# Designing a minibinder against a CheX-like domain

The target was a bacterial chemotaxis phosphatase CheX-like domain-containing protein.

Target sequence: MSETLPQLLCQTVAEVYGTMFFTFLETAEEAGLTPDPGQAVFLEAAIGVSAREAKGEVRFYYADPLARHIASNFLAIDADQLDERRMRDTLGEAANMTVGSLLGKLDPKAVCGALDIPVVRQAGIRTIGDILSQPDTIAFHSDFGWLLMDYGVVKTCFKHHE

Starting binder sequence: MNEKYEILREILFEMADEIYELRDKNKEAFKEAFELFREFYFILESVRGKDDEEKFEKLFDLAEEIYEIFLEAEQ

Predicted starting complex, target first:
Amino acid sequence: MSETLPQLLCQTVAEVYGTMFFTFLETAEEAGLTPDPGQAVFLEAAIGVSAREAKGEVRFYYADPLARHIASNFLAIDADQLDERRMRDTLGEAANMTVGSLLGKLDPKAVCGALDIPVVRQAGIRTIGDILSQPDTIAFHSDFGWLLMDYGVVKTCFKHHE
Amino acid sequence: MNEKYEILREILFEMADEIYELRDKNKEAFKEAFELFREFYFILESVRGKDDEEKFEKLFDLAEEIYEIFLEAEQ
């Protein structure tokens, strides 16, 4: 396997969000932008990953307008029909699809890497600042705001690609 | 590389674009096509790196059904 983990993450995110959620995402570098949480409310979707060497969570942070765009598209409903529970359920599904697809690329025999039921909650602005400063975080830009992904646990769980 | 898998991945992206165009033009067709598309997506992910002819046939059948919806929606 010649691709780095960040390259696989970017491919996986672009594929999942472009096909299942009709959302164009590009990295901050590709967009030529510096991530800025601003005053936006963020939602955190956390999904547990278990492997022989480690346990932890992959975490996704969605600007609220982006979260609503994703959920409206996936459920095929107008924004005024969208409620918090449906939105959170959709973000959980997006996390599951993204990490599931990523693990399929990293571990095609599926011998390791179990996924827990995702947990979604509102994130504070201080939490977003901390995430932006971490080394294993990728920021993706959209017309509806930022998506941040903390993938550090994947490096620990699947060291076969170092 | 499995040739059928790669063909089906190309079809996946083409269908996604056409389904999204339906969203503003024909919401009922969009909902119907997208439901089948979700099934297509999950089956396609389940055959990554495998040679499962039964699932490949199912995927092609789903794609035909989805394209029938696209054709009907143009009327």

All structures and outcomes here were computed rather than measured, with each effect judged by comparing predicted interfaces.

## The binder's loop and helices

The first design made the swap Arg48Tyr in a binder loop, where arginine had rested against target Lys105, placing positive charges together. It outperformed the start in silico and became the working design. Tyr48 kept the contact with Lys105 and hydrogen-bonded to target Glu3, while binder Glu45 settled against target Ser101 and away from the like-charged target Glu15. Relief of repulsion probably helped, as may the new hydrogen bond.

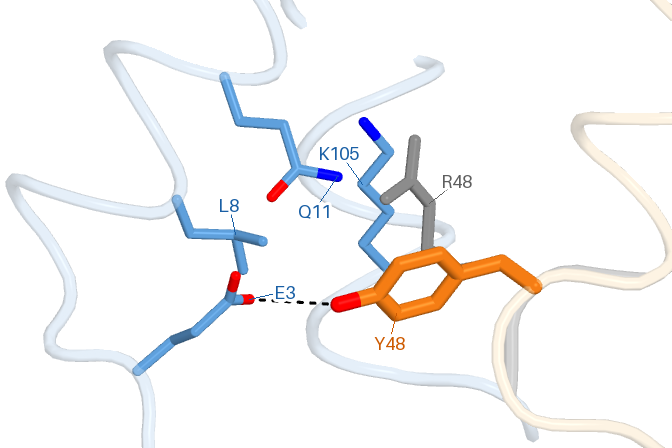
Arg48Tyr near target Glu3 and Lys105, with the old binder laid onto the new pose, the old side chain gray, the new one orange and target residues blue. Only one of the repeated predictions is pictured each time, with dashes for its possible hydrogen bonds; only those that persist from model to model count as bonds in the text.

Asp17Leu changed a helix 1 residue that had no lasting contact with the target. The calculation was indifferent, and the working design stayed as it was. Leucine found no partner either, which likely explained the tie, although binder Lys27 gained a hydrogen bond to the backbone of target Ala76.

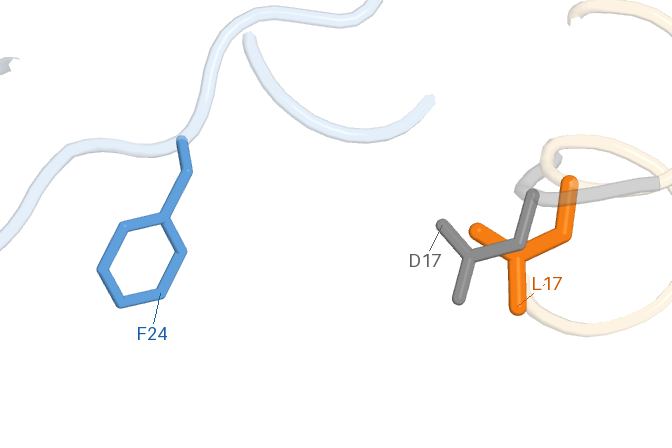
Asp17Leu, shown with target Phe24.

On helix 2, Tyr41Val replaced a ring that lay against target Met20. This design was strongly disfavored, and no reliable bound arrangement emerged. There were thus no new contacts to read, but valine was plausibly too small to cover the methionine as the ring had.

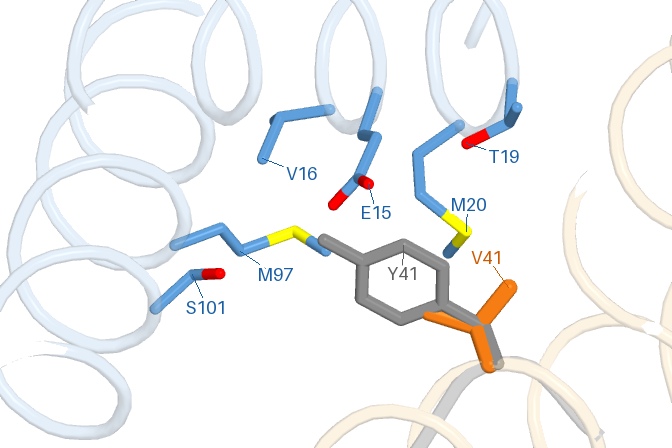
Tyr41Val laid onto the earlier design's pose, among target Val16, Thr19, Met20 and Met97.

The next design combined Leu12Asn, Phe30Tyr, Phe42Gln and Glu45Leu. Binder Leu12 had touched target Thr19, Phe30 had met target Phe22 and Ala76, Phe42 had leaned on target Met97, and Glu45 had hydrogen-bonded to target Ser101. Together the swaps underperformed badly, leaving the binder's placement uncertain. Making greasy contacts more polar while removing a hydrogen-bonding group may have been too much, but no single swap could be blamed.

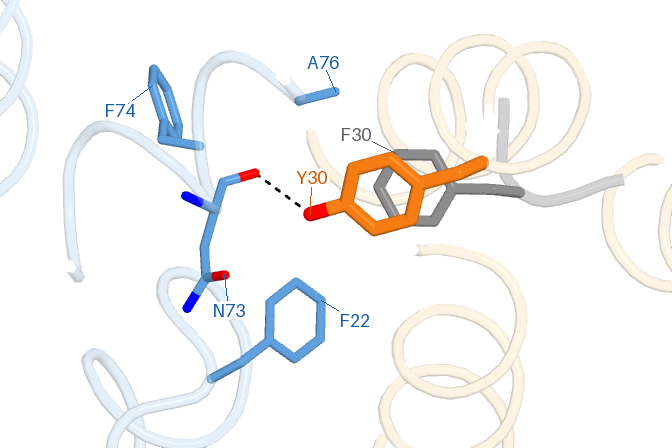
Phe30Tyr beside target Phe22, Asn73, Phe74 and Ala76.

Tyr20Phe removed the hydroxyl from a helix 1 ring that touched target Phe22 and Asn73. The result was essentially level with the working design, and the swap was not kept. Phe20 held on to Phe22 but lost Asn73, suggesting that the ring-to-ring contact mattered more than the hydroxyl.

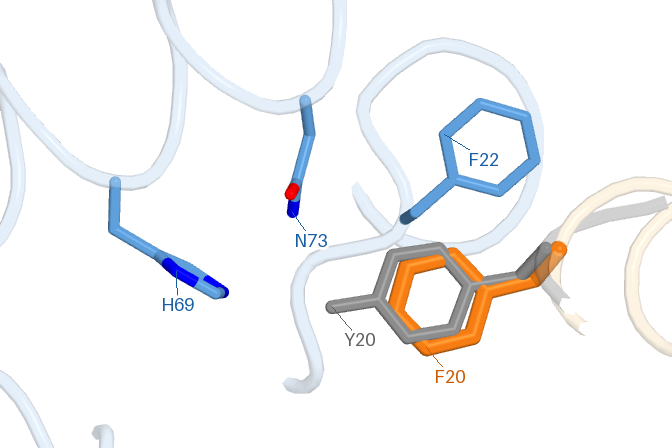
Tyr20Phe with target Phe22, His69 and Asn73.

Back in the loop, Tyr48Ile replaced the tyrosine that reached target Glu3 and Lys105. The calculation disfavored it. Isoleucine only grazed target Gly104, Lys105 and Pro108, and offered Glu3 no hydrogen bond. Being uncharged was apparently not the whole of tyrosine's advantage, since reach and a polar tip also seemed useful.

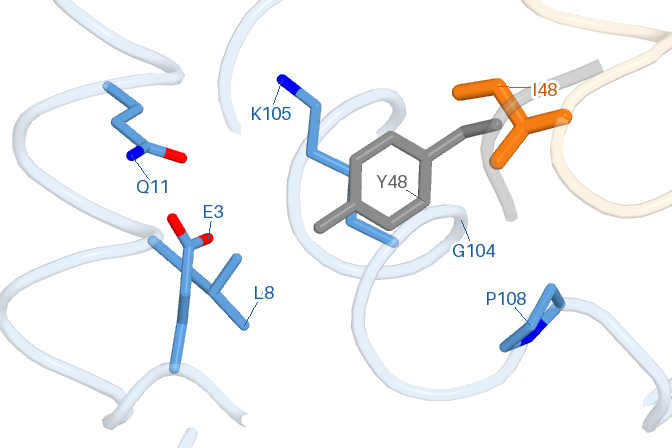
Tyr48Ile near target Glu3, Gly104, Lys105 and Pro108.

## Around target Thr19, Met20 and Ser72

Phe13Val shrank a helix 1 side chain that lay across target Glu15 and Thr19. In silico, this design fell far behind. Valine made no consistent contact with the target, and binder Glu45 also lost its packing against target Ser101. The side chain may have been too short to keep this edge of the interface seated.

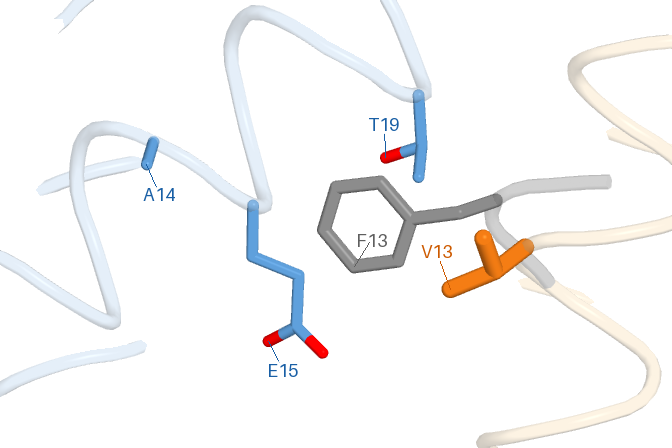
Phe13Val opposite target Ala14, Glu15 and Thr19.

Tyr41Ile put a branched hydrophobic side chain in place of the ring on target Met20. It underperformed by a wide margin, and the prediction could not place the binder convincingly. With isoleucine faring like valine, the position seemed to need more than greasiness, perhaps a broad, flat face.

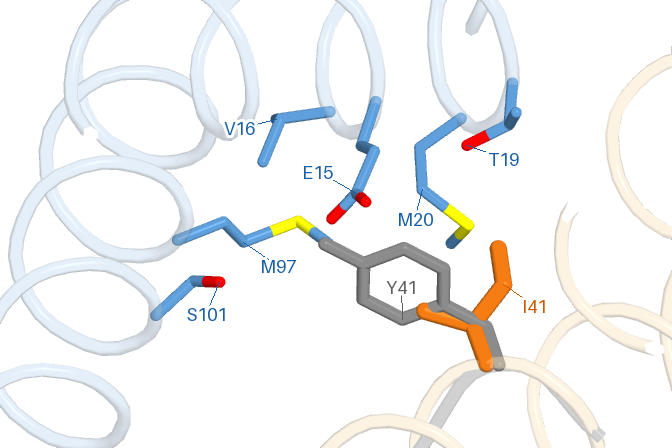
Tyr41Ile laid onto the earlier design's pose, with target Val16, Thr19, Met20 and Met97.

Another design joined Asp17Phe, Arg38Lys, Phe42Met and Tyr48Leu. Binder Asp17 had lacked a stable partner, Arg38 had touched target Met20, Phe42 had touched target Met97, and Tyr48 had engaged target Glu3 and Lys105. The set was disfavored. Lys38 reached target Met20 and Phe74, but Phe17 and Met42 made no lasting contact, and Leu48 merely brushed Lys105. The weakened loop contact echoed Tyr48Ile, though its share of the loss could not be separated.

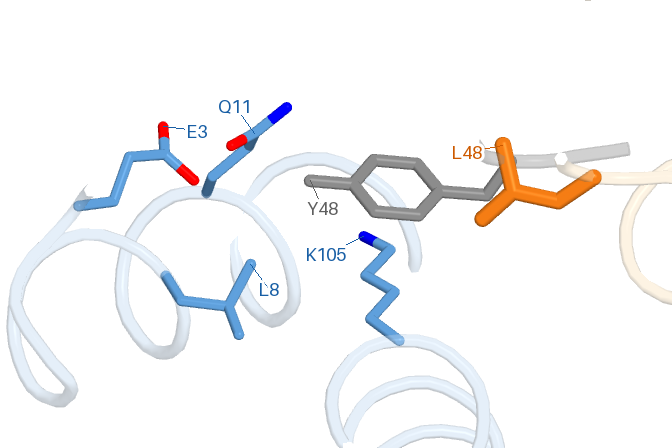
Tyr48Leu with target Glu3, Leu8, Gln11 and Lys105.

Ala16Glu brought bulk and charge to helix 1, where a small methyl group had sat against target Thr19. The calculation came down heavily against it. Glu16 still touched Thr19, but binder Leu12 and Phe13 lost their contacts with the target, and binder Glu45 ended up near target Glu15 again. The larger residue probably pushed the helix away. A small side chain can be valuable simply because it lets its neighbors come close.

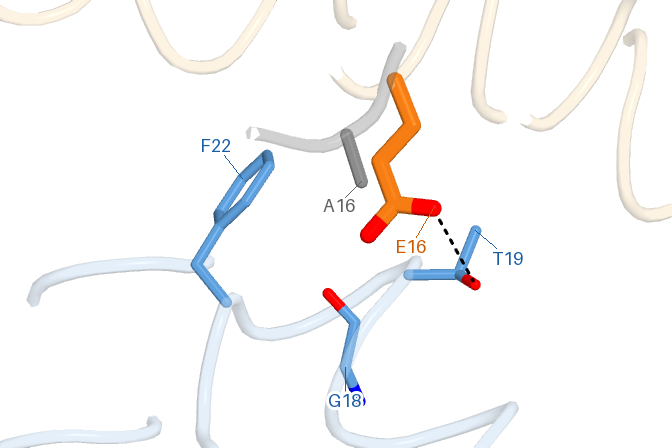
Ala16Glu facing target Gly18, Thr19 and Phe22.

Arg23Glu reversed a charge on helix 1. The arginine had hydrogen-bonded to target Ser72, including its backbone, and to the backbone of target Ile77, while resting on target Ala76. This design greatly underperformed the working design. Only the Ala76 contact survived, most likely because arginine can donate hydrogen bonds to backbone carbonyl oxygens and the shorter, negative glutamate cannot.

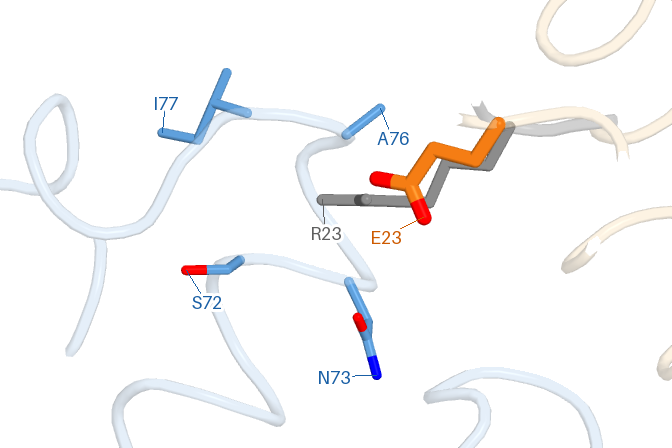
Arg23Glu beside target Ser72, Asn73, Ala76 and Ile77.

## The methionine patch and target Glu15

On helix 2, Phe37Met exchanged a rigid ring touching target Thr19 and Met20 for a flexible chain. It was favored by the calculation and was carried forward as the working design. Met37 lay against target Met20 and Phe22. Binder Tyr41 gained a hydrogen bond to target Ser101, and binder Lys27 one to the backbone of target Ala76, while binder Arg38 and Phe42 eased away from target Met20 and Met97, respectively. Methionine's flexibility may have let the whole helix settle more comfortably.

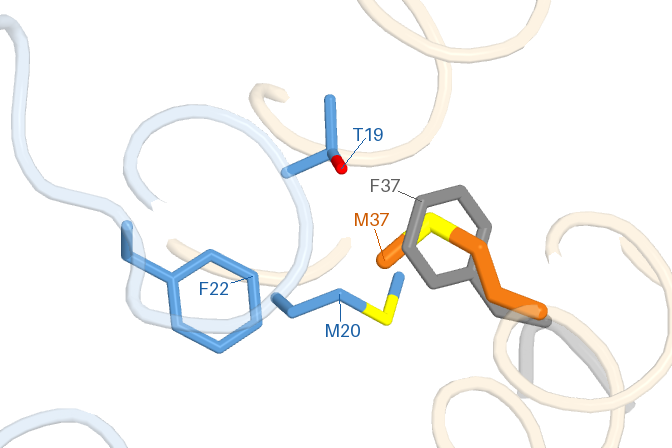
Phe37Met against target Thr19, Met20 and Phe22.

Arg9Lys kept the positive charge of a helix 1 residue that both leaned on target Glu15 and formed a salt bridge with it. The design underperformed in silico. Lysine preserved the salt bridge but not the packing, and binder Tyr41 lost its hydrogen bond to target Ser101. Arginine's broader end group therefore seemed to contribute something beyond charge.

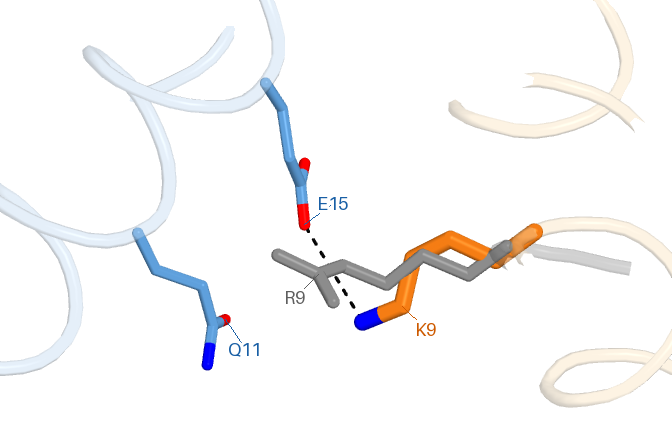
Arg9Lys with target Gln11 and Glu15.

Met37Ile altered the side chain now lying on target Met20 and Phe22. This swap was sharply disfavored. Ile37 hardly reached Met20, binder Tyr20 lost its hydrogen bond and packing with target Asn73, and binder Phe30 left target Ala76. Unlike methionine and phenylalanine, isoleucine branches right beside the backbone and has little reach, which probably made it a poor fit.

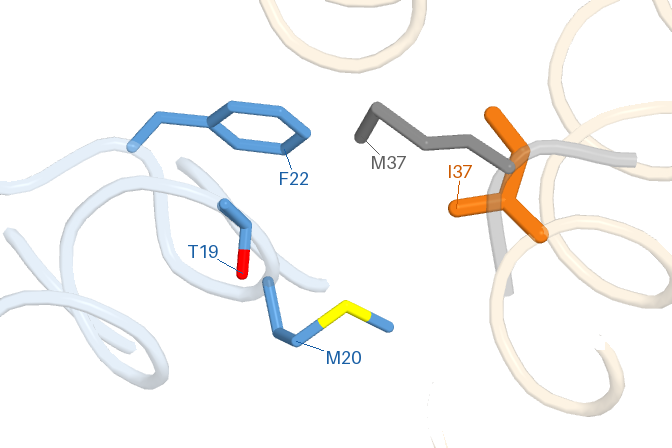
Met37Ile near target Thr19, Met20 and Phe22.

Tyr41Met replaced a tyrosine that by now touched target Met20 and Met97 and hydrogen-bonded to target Ser101. The calculation placed it far below the working design. Met41 touched target Val16 and Met20 but missed Met97 and Ser101. Binder Tyr20 and Phe30 lost target Asn73 and Ala76, respectively, and new contacts elsewhere, including a salt bridge from binder Arg38 to target Glu93, did not compensate. Even a long, flexible chain seemed unable to stand in for an aromatic ring here.

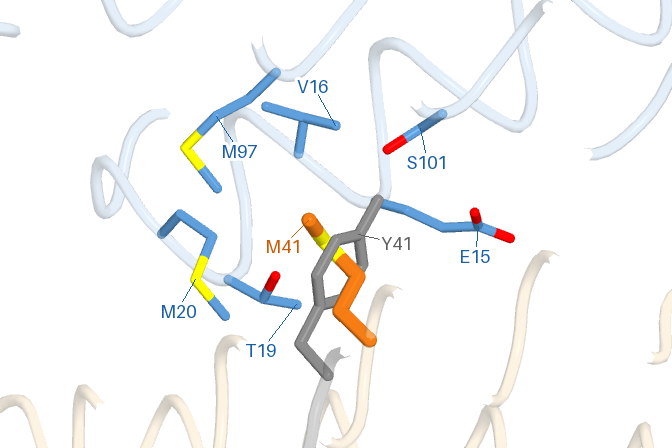
Tyr41Met among target Val16, Met20, Met97 and Ser101.

A further design combined Phe13Ile, Arg38Ile, Tyr41Phe and Phe42Tyr. Binder Phe13 had covered target Ala14, Glu15 and Thr19, and Arg38 had only skimmed target Met20. Binder Tyr41 had engaged target Met20, Met97 and Ser101, while Phe42 had no persistent partner. The combination outperformed the working design and replaced it.

Ile38 now nestled against target Met20, Phe74 and Met97, and Phe41 against target Val16, Met20 and Met97. Tyr42 lay on Met97 and hydrogen-bonded to target Glu93 and Asn96. Ile13 only grazed target Thr19, and binder Tyr20 and Met37 lost target Asn73 and Phe22, respectively. Fuller hydrophobic cover with polar bonds at its rim plausibly outweighed these losses, but none of the swaps was tested alone. The result did suggest that neither the ring at binder position 13 nor the hydroxyl at 41 was indispensable.

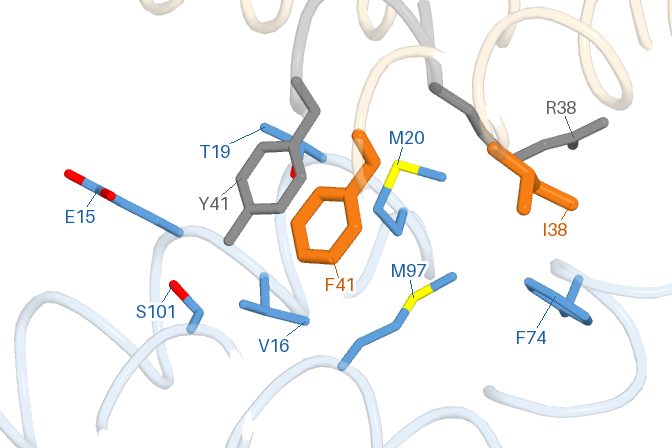
Tyr41Phe and Arg38Ile with target Val16, Met20, Phe74 and Met97.

## The whole interface

That last design was the best overall, with a confidently predicted interface, and it far outperformed the start in silico. It carried Phe13Ile, Phe37Met, Arg38Ile, Tyr41Phe, Phe42Tyr and Arg48Tyr.

Final binder sequence: MNEKYEILREILIEMADEIYELRDKNKEAFKEAFELMIEFFYILESVYGKDDEEKFEKLFDLAEEIYEIFLEAEQ

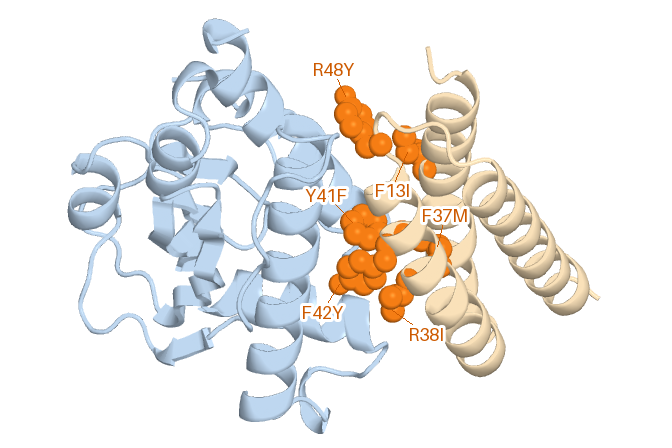
The final complex, with the target pale blue, the binder pale orange and side chains that differ from the start as orange spheres.

The predictions favored a hydrophobic center over target Val16, Met20, Phe22, Phe74 and Met97. On the binder, this meant an aromatic ring at 41, a flexible methionine at 37 and, as part of a combined change, isoleucine at 38. Binder Ile19, Tyr20, Phe30 and Phe34 surrounded target Phe22, and phenylalanine served about equally well at 20. Against target Thr19, the calculation preferred the small Ala16, with binder Leu12 alongside.

Around the rim, the favored binder had Arg9 paired with target Glu15, Arg23 bonded to the backbone of target Ser72, and Tyr48 against target Lys105. It also used Tyr42 to reach target Glu93 and Asn96, and Lys27 and Glu45 to bond to the backbones of target Ala76 and Ser101, respectively, though these roles were not isolated.

The predictions argued against non-aromatic residues at binder position 41, isoleucine at 37, valine at 13, glutamate at 16 or 23, lysine at 9, and arginine or isoleucine at 48. Adding a greasy side chain at 17, which did not engage the target, brought no predicted benefit.